A lone phenylalanine, set on a strand between a glutamate and a leucine, marked the site studied here on a DUF317 domain-containing protein from Actinomycetes. The binder was a nanobody of 125 residues. All structures and binding outcomes described below came from a predictive model, and none was measured.

Target sequence: MDRRELFTLLRGSGVAESELWIEGVHEPRTSPTEFLFLRKGENGWDTGVAERGVWHVITSSPDEDTACARLLRLAQP

Starting nanobody sequence: EVQLLESGGGEVQPGGSLRLSCAASGFTVSEARMSWYRQAPGKQREWVSTISYLGYTYYAESVKGRFTISRDNAKNTLYLQMSSLRAEDTAVYYCAKAKTPIGGEDFSESRYAYWGQGTLVTVKP

Backbone model:
């Protein structure tokens, strides 16, 4: 799974676009107060939560497929 | 399988204290957005308190200064410490796990996917 497929899945499951930040696919310019994110990190990809303007990495993954699976898990019950 | 089990309810005199527990399984409490709700007889369920993924705490105005939400990672348990209890606090109390770890100040029930069965708190008149 890549980031474009992930974004499509999350939109289809009812996650608001304003609550997502996915590098290279969906990077809203308006600064939402809280969102789930997937971005490039030092050694791969970082998945996490941004709250009150602070980005908190939950998991770093060596490849995009693993990082996408991590974000999908965070966004589902 | 996510499961939530509340305990610690009972009868108490006005001004008394109780600590509610919510034992969680199937996920890690400290990695979730968790809330307490309550439902008094004949009323709609109302939000009481939330702890965010990062540990920010939020309280309904009616309980501020009297109730404290907390969590214990070692026991995988959410708590609600209630003090200075009043008759209007009489309700069934539910813990809930949010669909996602975010939500800010959106305390709508629609953001919550899993609910416990509740524990009854009765504050005697």
């Amino acid at each position: 799974m890549d980031r474009r497929e992930l974004f499509t899945l999350l939109r289809g499951s009812g996650v608001a676009e304003s609550e997502l930040w996915i590098e290279g696919v969906h990077e809203p310019r308006t600064s939402p107060t809280e969102f789930l994110f997937l971005r490039k990190g030092e050694n791969g990809w970082d998945t996490g939560v941004a709250e009150r303007g602070v980005w908190h990495v939950i998991t770093s993954s060596p490849d995009e497929d693993t990082a996408c699976a991590r974000l999908l898990r965070l966004a589902q019950p | 399988e996510v499961q939530l089990l509340e305990s610690g309810g009972g009868e108490v005199q006005p001004g008394g204290s109780l600590r509610l527990s919510c034992a969680a399984s199937g996920f890690t409490v400290s990695e979730a957005r968790m809330s307490w709700y309550r439902q008094a007889p004949g009323k709609q369920r109302e939000w009481v308190s939330t702890i965010s993924y990062l540990g920010y705490t939020y309280y309904a105005e009616s309980v501020k200064g009297r109730f404290t939400i907390s969590r214990d990672n070692a026991k995988n348990t959410l708590y609600l410490q209630m003090s200075s209890l009043r008759a209007e606090d009489t309700a069934v109390y539910y813990c809930a796990k949010a669909k996602t770890p975010i939500g800010g100040e959106d305390f709508s029930e629609s953001r919550y996917a899993y609910w416990g069965q509740g524990t009854l708190v009765t504050v005697k008149p």

Residues were numbered sequentially along each chain, without an antibody numbering scheme. In the starting complex, CDR3 laid P101 and I102 over the target's hydrophobic patch around that phenylalanine, F35, and made polar contacts with target E19 and E34. CDR2 met the target's stretch from E51 to I58. Each candidate carried mutations made in the incumbent, the best nanobody so far, and was compared with it.

The first candidate combined Y53L, T100V and I102K, and it ranked lower than the starting design. Binder Y53 had rested on target I58, T100 on target A75, and I102 on target E19, E34, F35 and L36. The mutant could not be placed reliably. A charged lysine may have suited the hydrophobic patch poorly, although its effect was not isolated.

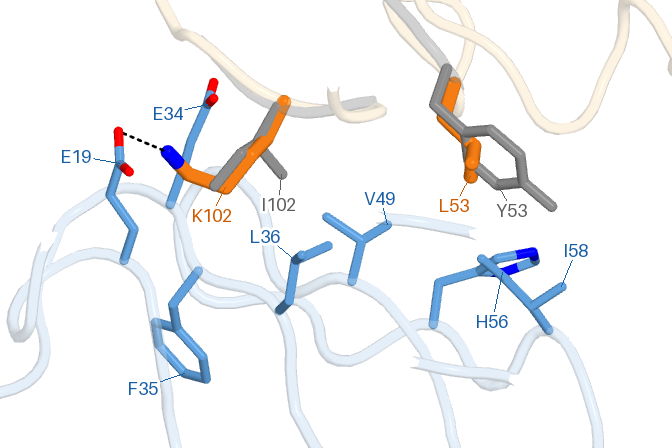
Binder mutations I102K and Y53L near target F35, L36 and I58, with old side chains in gray, new ones in orange and target residues in blue. Dashes in these pictures mark polar contacts in a single prediction; the text counts only contacts that most of the models share.

P101A with G104I had a negative predicted effect. The binder's proline had nestled against target L36, V49 and L74, whereas alanine only grazed L74. Binder I104 lost the backbone hydrogen bond that glycine had made to target E34. CDR2 gained some contacts, but these apparently could not offset the looser fit of CDR3.

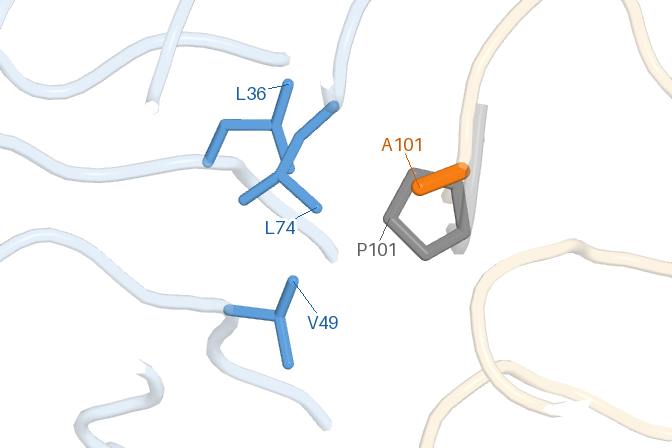
Binder mutation P101A beside target L36, V49 and L74.

A candidate bearing Y53H and I102T ranked lower. Binder H53 kept the contact with target I58, reached V49 and hydrogen-bonded to H56. Binder T102 retained target E34 and F35 but gave up E19 and L36, suggesting that a small, polar side chain covered this patch less well.

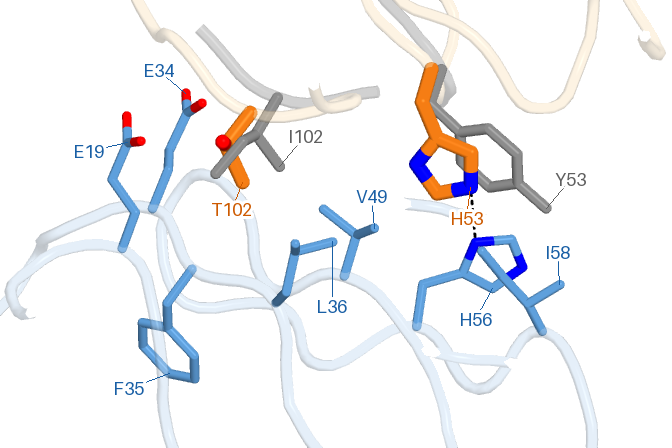
Binder mutations I102T and Y53H with target F35, L36, H56 and I58.

With I102V and E105D, the ranking was essentially unchanged, and the starting design remained the incumbent. The valine still touched target E19, E34 and F35, though no longer L36, while binder position 105 had no lasting contact with either side chain. A shorter residue at 102 seemed tolerable if it stayed nonpolar.

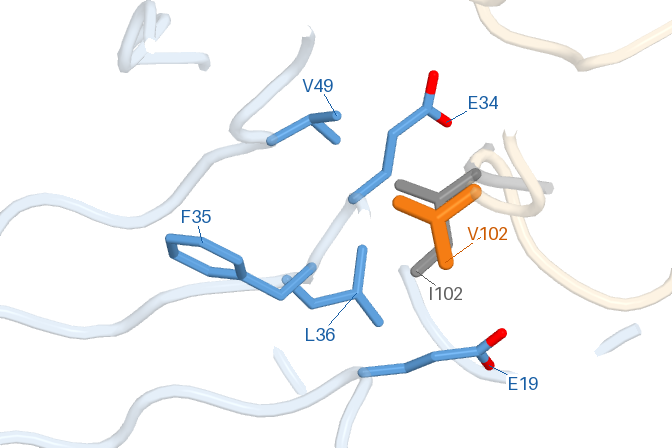
Binder mutation I102V among target E19, E34, F35 and L36.

Y56K, T100L and I102K together ranked far lower. No dependable binding geometry emerged, so nothing could be said of what replaced binder Y56 against target E51 and R52, or binder T100 against target A75. Both candidates containing K102 had lost a defined pose, which cast suspicion on that lysine without establishing it as the cause.

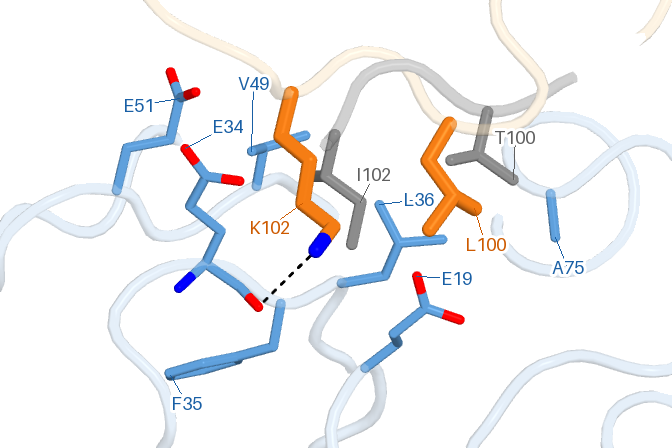
Binder mutations I102K and T100L with target F35, L36 and A75.

The predicted effect of T100Y and G104H was neutral, and neither was kept. Binder Y100 extended from target A75 to V15. Binder H104 preserved the backbone hydrogen bond to target E34 and also bonded to that residue's backbone. Binder A113 and Y114, however, left target P77, so gains and losses may have cancelled.

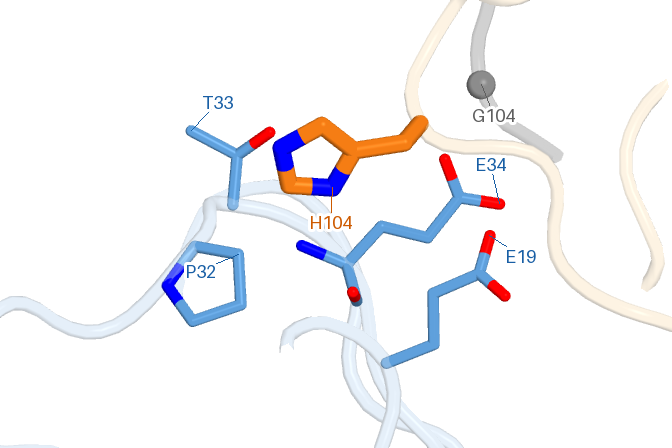
Binder mutation G104H near target E19, T33 and E34.

Pairing S52Y with G104K gave a strongly negative predicted effect. Binder S52 had hydrogen-bonded to target E51, and the backbone of binder G104 to target E34, but the new complex was too uncertain to interpret. Tyrosine might simply have been too large for the space that serine occupied.

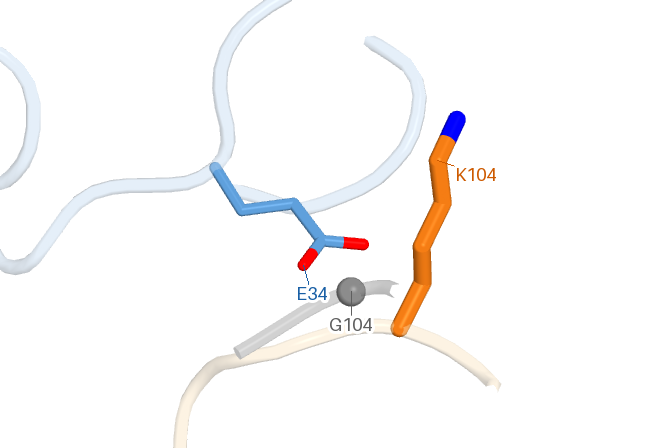
Binder mutation G104K beside target E34.

S52H and R111K ranked far below the incumbent, again without a trustworthy pose. The original residues had supplied a hydrogen bond to target E51 and a salt bridge to target E19, respectively. Because lysine preserves arginine's charge, crowding at binder position 52 was a plausible explanation, consistent with the tyrosine result, although neither ring was tested alone.

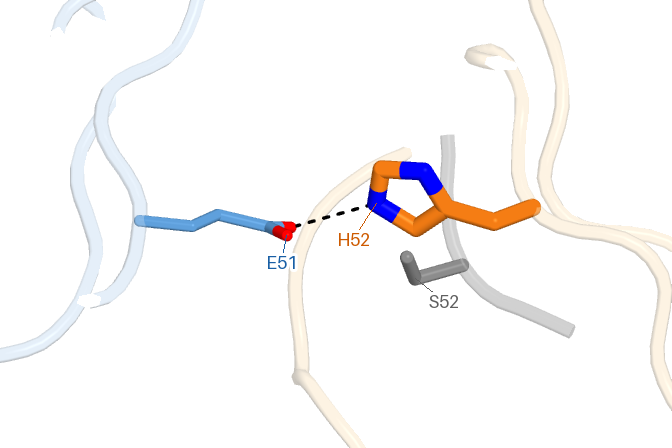
Binder mutation S52H beside target E51.

Y56R with T100I ranked about level with the incumbent, which stayed in place. Isoleucine lay against target A75 much as threonine had. Binder R56 lost the tyrosine's contact with target E51 and sat against target R52, bringing like charges together with no evident net penalty.

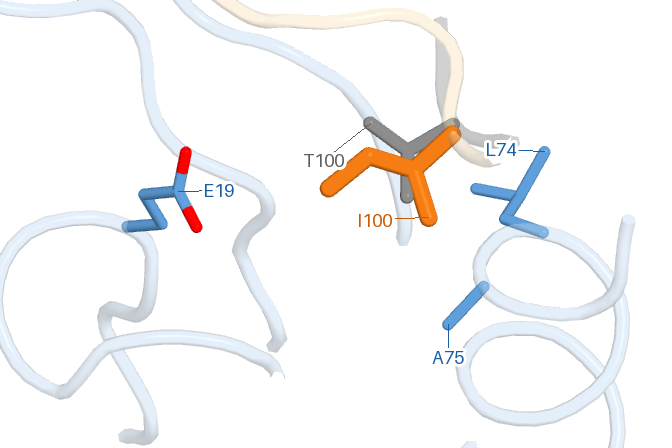
Binder mutation T100I with target E19, L74 and A75.

For T100N, I102Y and R111Q, the predicted effect was strongly negative. The set put a polar amide where the binder had touched target A75, a bulky ring where it had covered target F35 and L36, and a neutral residue where it had paired with target E19. Any of these could have hurt, and no reliable structure was available to distinguish them.

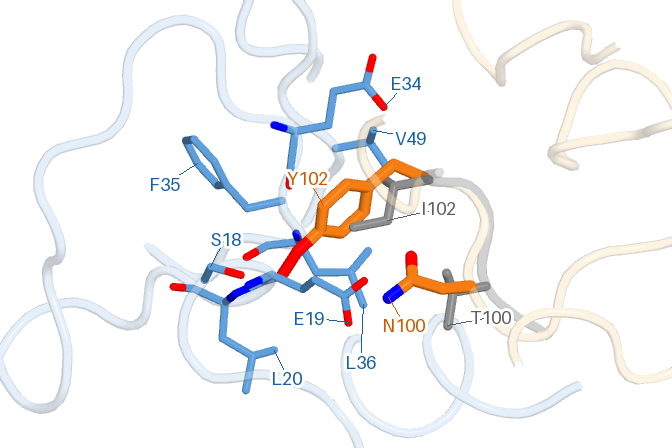
Binder mutations I102Y and T100N near target E19, E34, F35 and L36.

The candidate with Y56N and T100L ranked far higher and became the incumbent. Binder N56 stayed against target E51 and R52 and added a hydrogen bond to E51, as did binder Y58. Binder L100 spanned target V15 and A75, where threonine had reached only A75. The backbone bonds from binder G103 and G104 to target E34 were lost. Better hydrogen bonding around the E51 carboxylate and wider nonpolar cover probably outweighed that loss, but the credit could not be divided between the mutations.

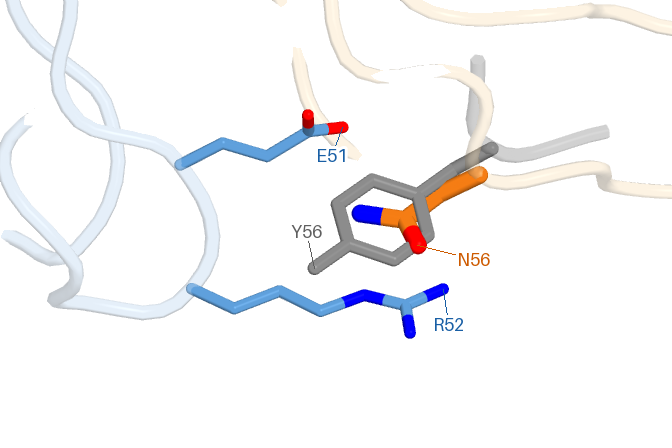
Binder mutation Y56N beside target E51 and R52.

On this new background, L54H and N56W ranked lower. Binder H54 kept leucine's contacts with target V49, E51 and H56 and added hydrogen bonds to E51. Tryptophan reached target V54, and the CDR3 backbone regained target E34, but binder positions 56 and 58 both stopped hydrogen-bonding to target E51. The arrangement around asparagine may have been worth more than its replacements.

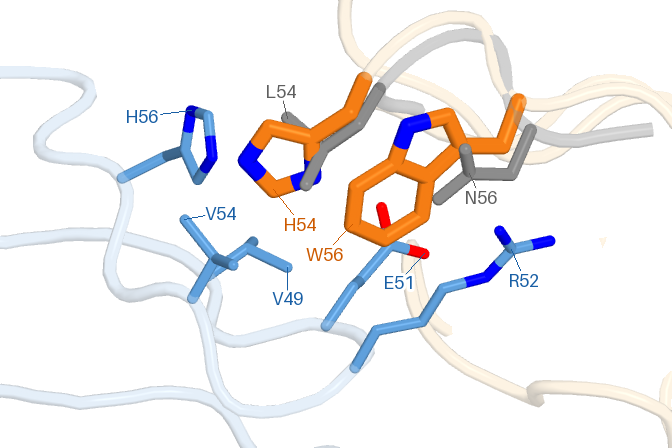
Binder mutations L54H and N56W with target E51, R52, V54 and H56.

L100F and E105G had a negative predicted effect. Phenylalanine added target G14 to leucine's contacts with V15 and A75, and binder G103 recovered its bond to target E34. Binder position 105 still had no persistent partner. These contacts did not explain the decline, though glycine might have made CDR3 too flexible.

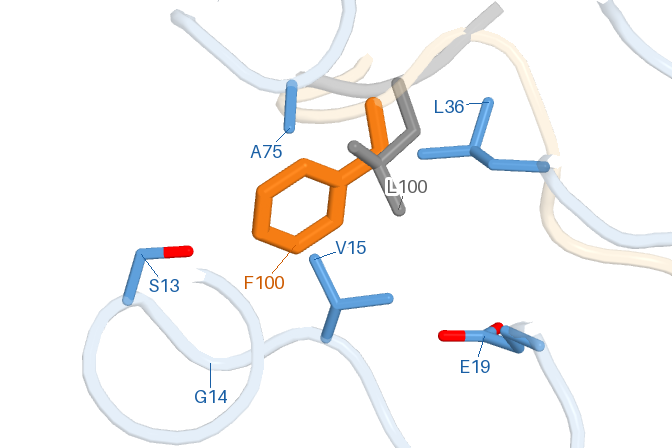
Binder mutation L100F near target G14, V15 and A75.

E31S, L100F and I102V had a positive predicted effect, and all three were carried forward. Binder F100 again covered target G14, V15 and A75, V102 kept all of isoleucine's partners, and position 31 made no stable contact before or after. Target E34 gained a salt bridge from binder R33 and backbone bonds from binder G103 and G104, which may have accounted for the improvement. Since L100F had also appeared in a lower-ranked candidate, the accompanying mutations evidently mattered.

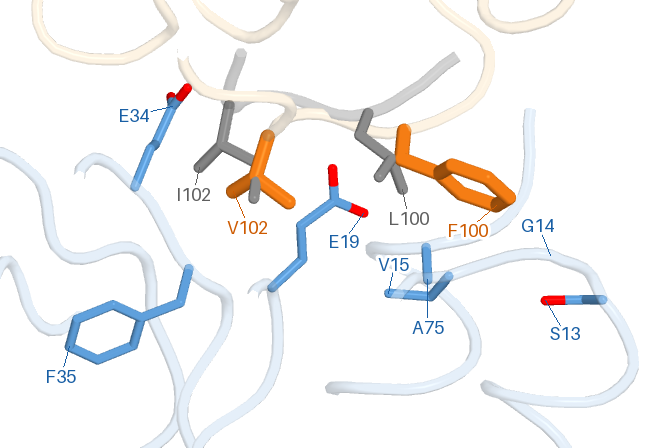
Binder mutations I102V and L100F with target G14, V15, E34, F35 and A75.

Adding S30D and D106N produced a candidate that ranked higher and took over as incumbent. Neither position engaged the target consistently in its old or new form, and the only gain was binder L54 settling against target V49. The contacts offered little explanation, leaving an indirect effect on loop shape or charge distribution as a possibility.

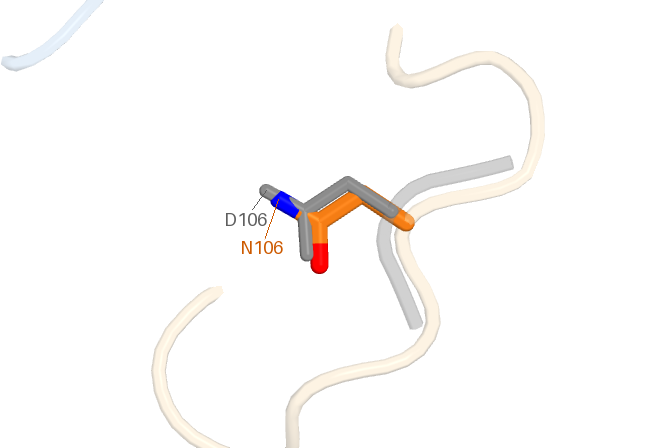
Binder mutation D106N, with no target residue near enough to be drawn.

L54Y with R111S ranked far lower. Tyrosine retained leucine's partners and added a backbone hydrogen bond to target E51, but serine abandoned the salt bridge to target E19. Binder Y53 also slipped off target V49, and binder F100 off target A75. The missing charge pair was a likely contributor, though the larger ring could also have displaced its neighbors.

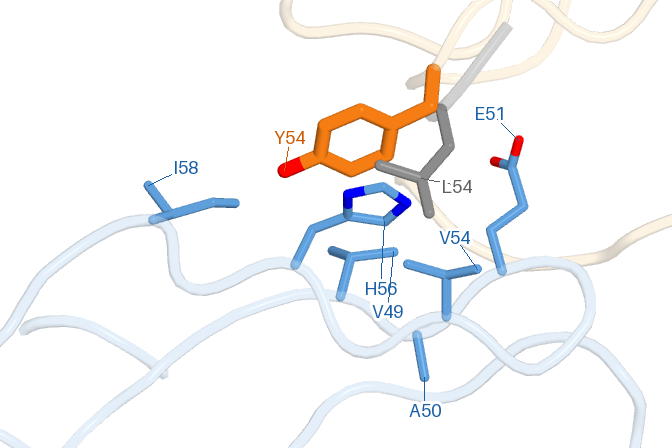
Binder mutation L54Y among target V49, E51, H56 and I58.

The predicted effect of F100L and G103K was strongly negative. Leucine exchanged target G14 for E19 while keeping V15 and A75. Binder K103 leaned on target E34 without forming a salt bridge, and that glutamate lost its bonds to binder R33 and to the backbone at binder positions 103 and 104. As leucine had served in an earlier incumbent, replacing the glycine seemed the likelier cause.

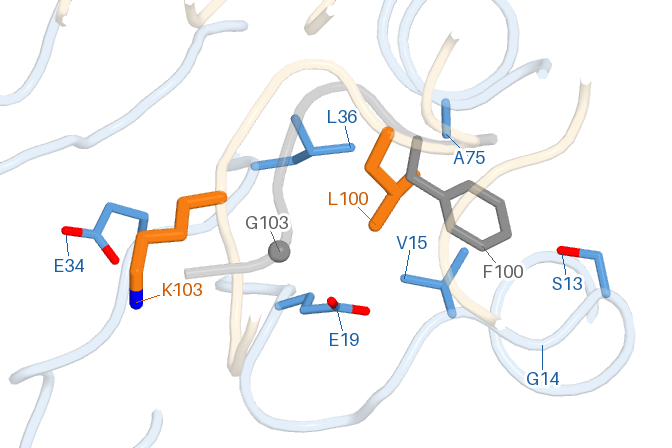
Binder mutations F100L and G103K with target G14, V15, E19, E34 and A75.

The best design overall was therefore the incumbent established by S30D and D106N. It differed from the start by S30D, E31S, Y56N, T100F, I102V and D106N, ranked far higher, and had a confidently predicted interface.

Final nanobody sequence: EVQLLESGGGEVQPGGSLRLSCAASGFTVDSARMSWYRQAPGKQREWVSTISYLGNTYYAESVKGRFTISRDNAKNTLYLQMSSLRAEDTAVYYCAKAKFPVGGENFSESRYAYWGQGTLVTVKP

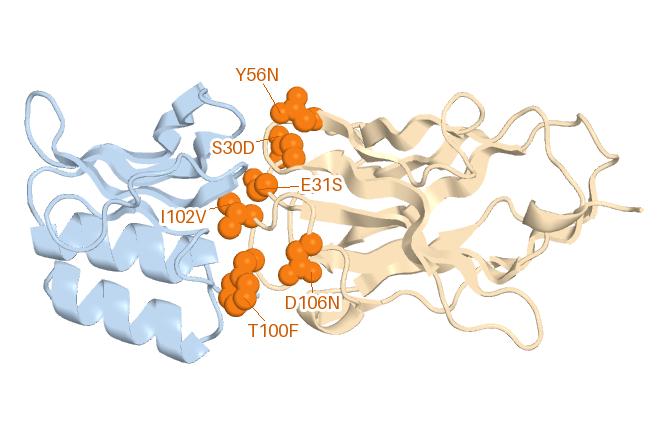
The whole final complex, with the target in pale blue, the binder in pale orange and the side chains that differ from the start as orange spheres.

Taken together, the predictions favored a binder that covered the target's hydrophobic surface while satisfying the glutamates around it. In CDR3, this meant a large nonpolar residue at 100, leucine or phenylalanine, against target V15 and A75, followed by proline at 101 against target L36 and L74, and valine or isoleucine at 102 over target F35 and L36. Binder glycines 103 and 104 offered their backbone to target E34, assisted by binder R33, although histidine appeared tolerable at 104. Binder R111 paired with target E19, and binder Y114 rested on target P77.

In CDR2, the predictions favored hydrogen-bond donors around target E51, namely a small serine at 52, asparagine at 56 and tyrosine at 58, the last also bonding to target R52. Beside them, binder Y53 and L54 covered target V49, H56 and I58.

The changes to avoid, all inferred from combined mutations, were bulky rings at binder positions 52 and 54, tryptophan at 56, alanine at 101, charged, polar or aromatic residues at 102, lysine at 103 or 104, and replacement of R111. Added contacts did not reliably improve predicted binding, and positions outside the interface could also shift the ranking.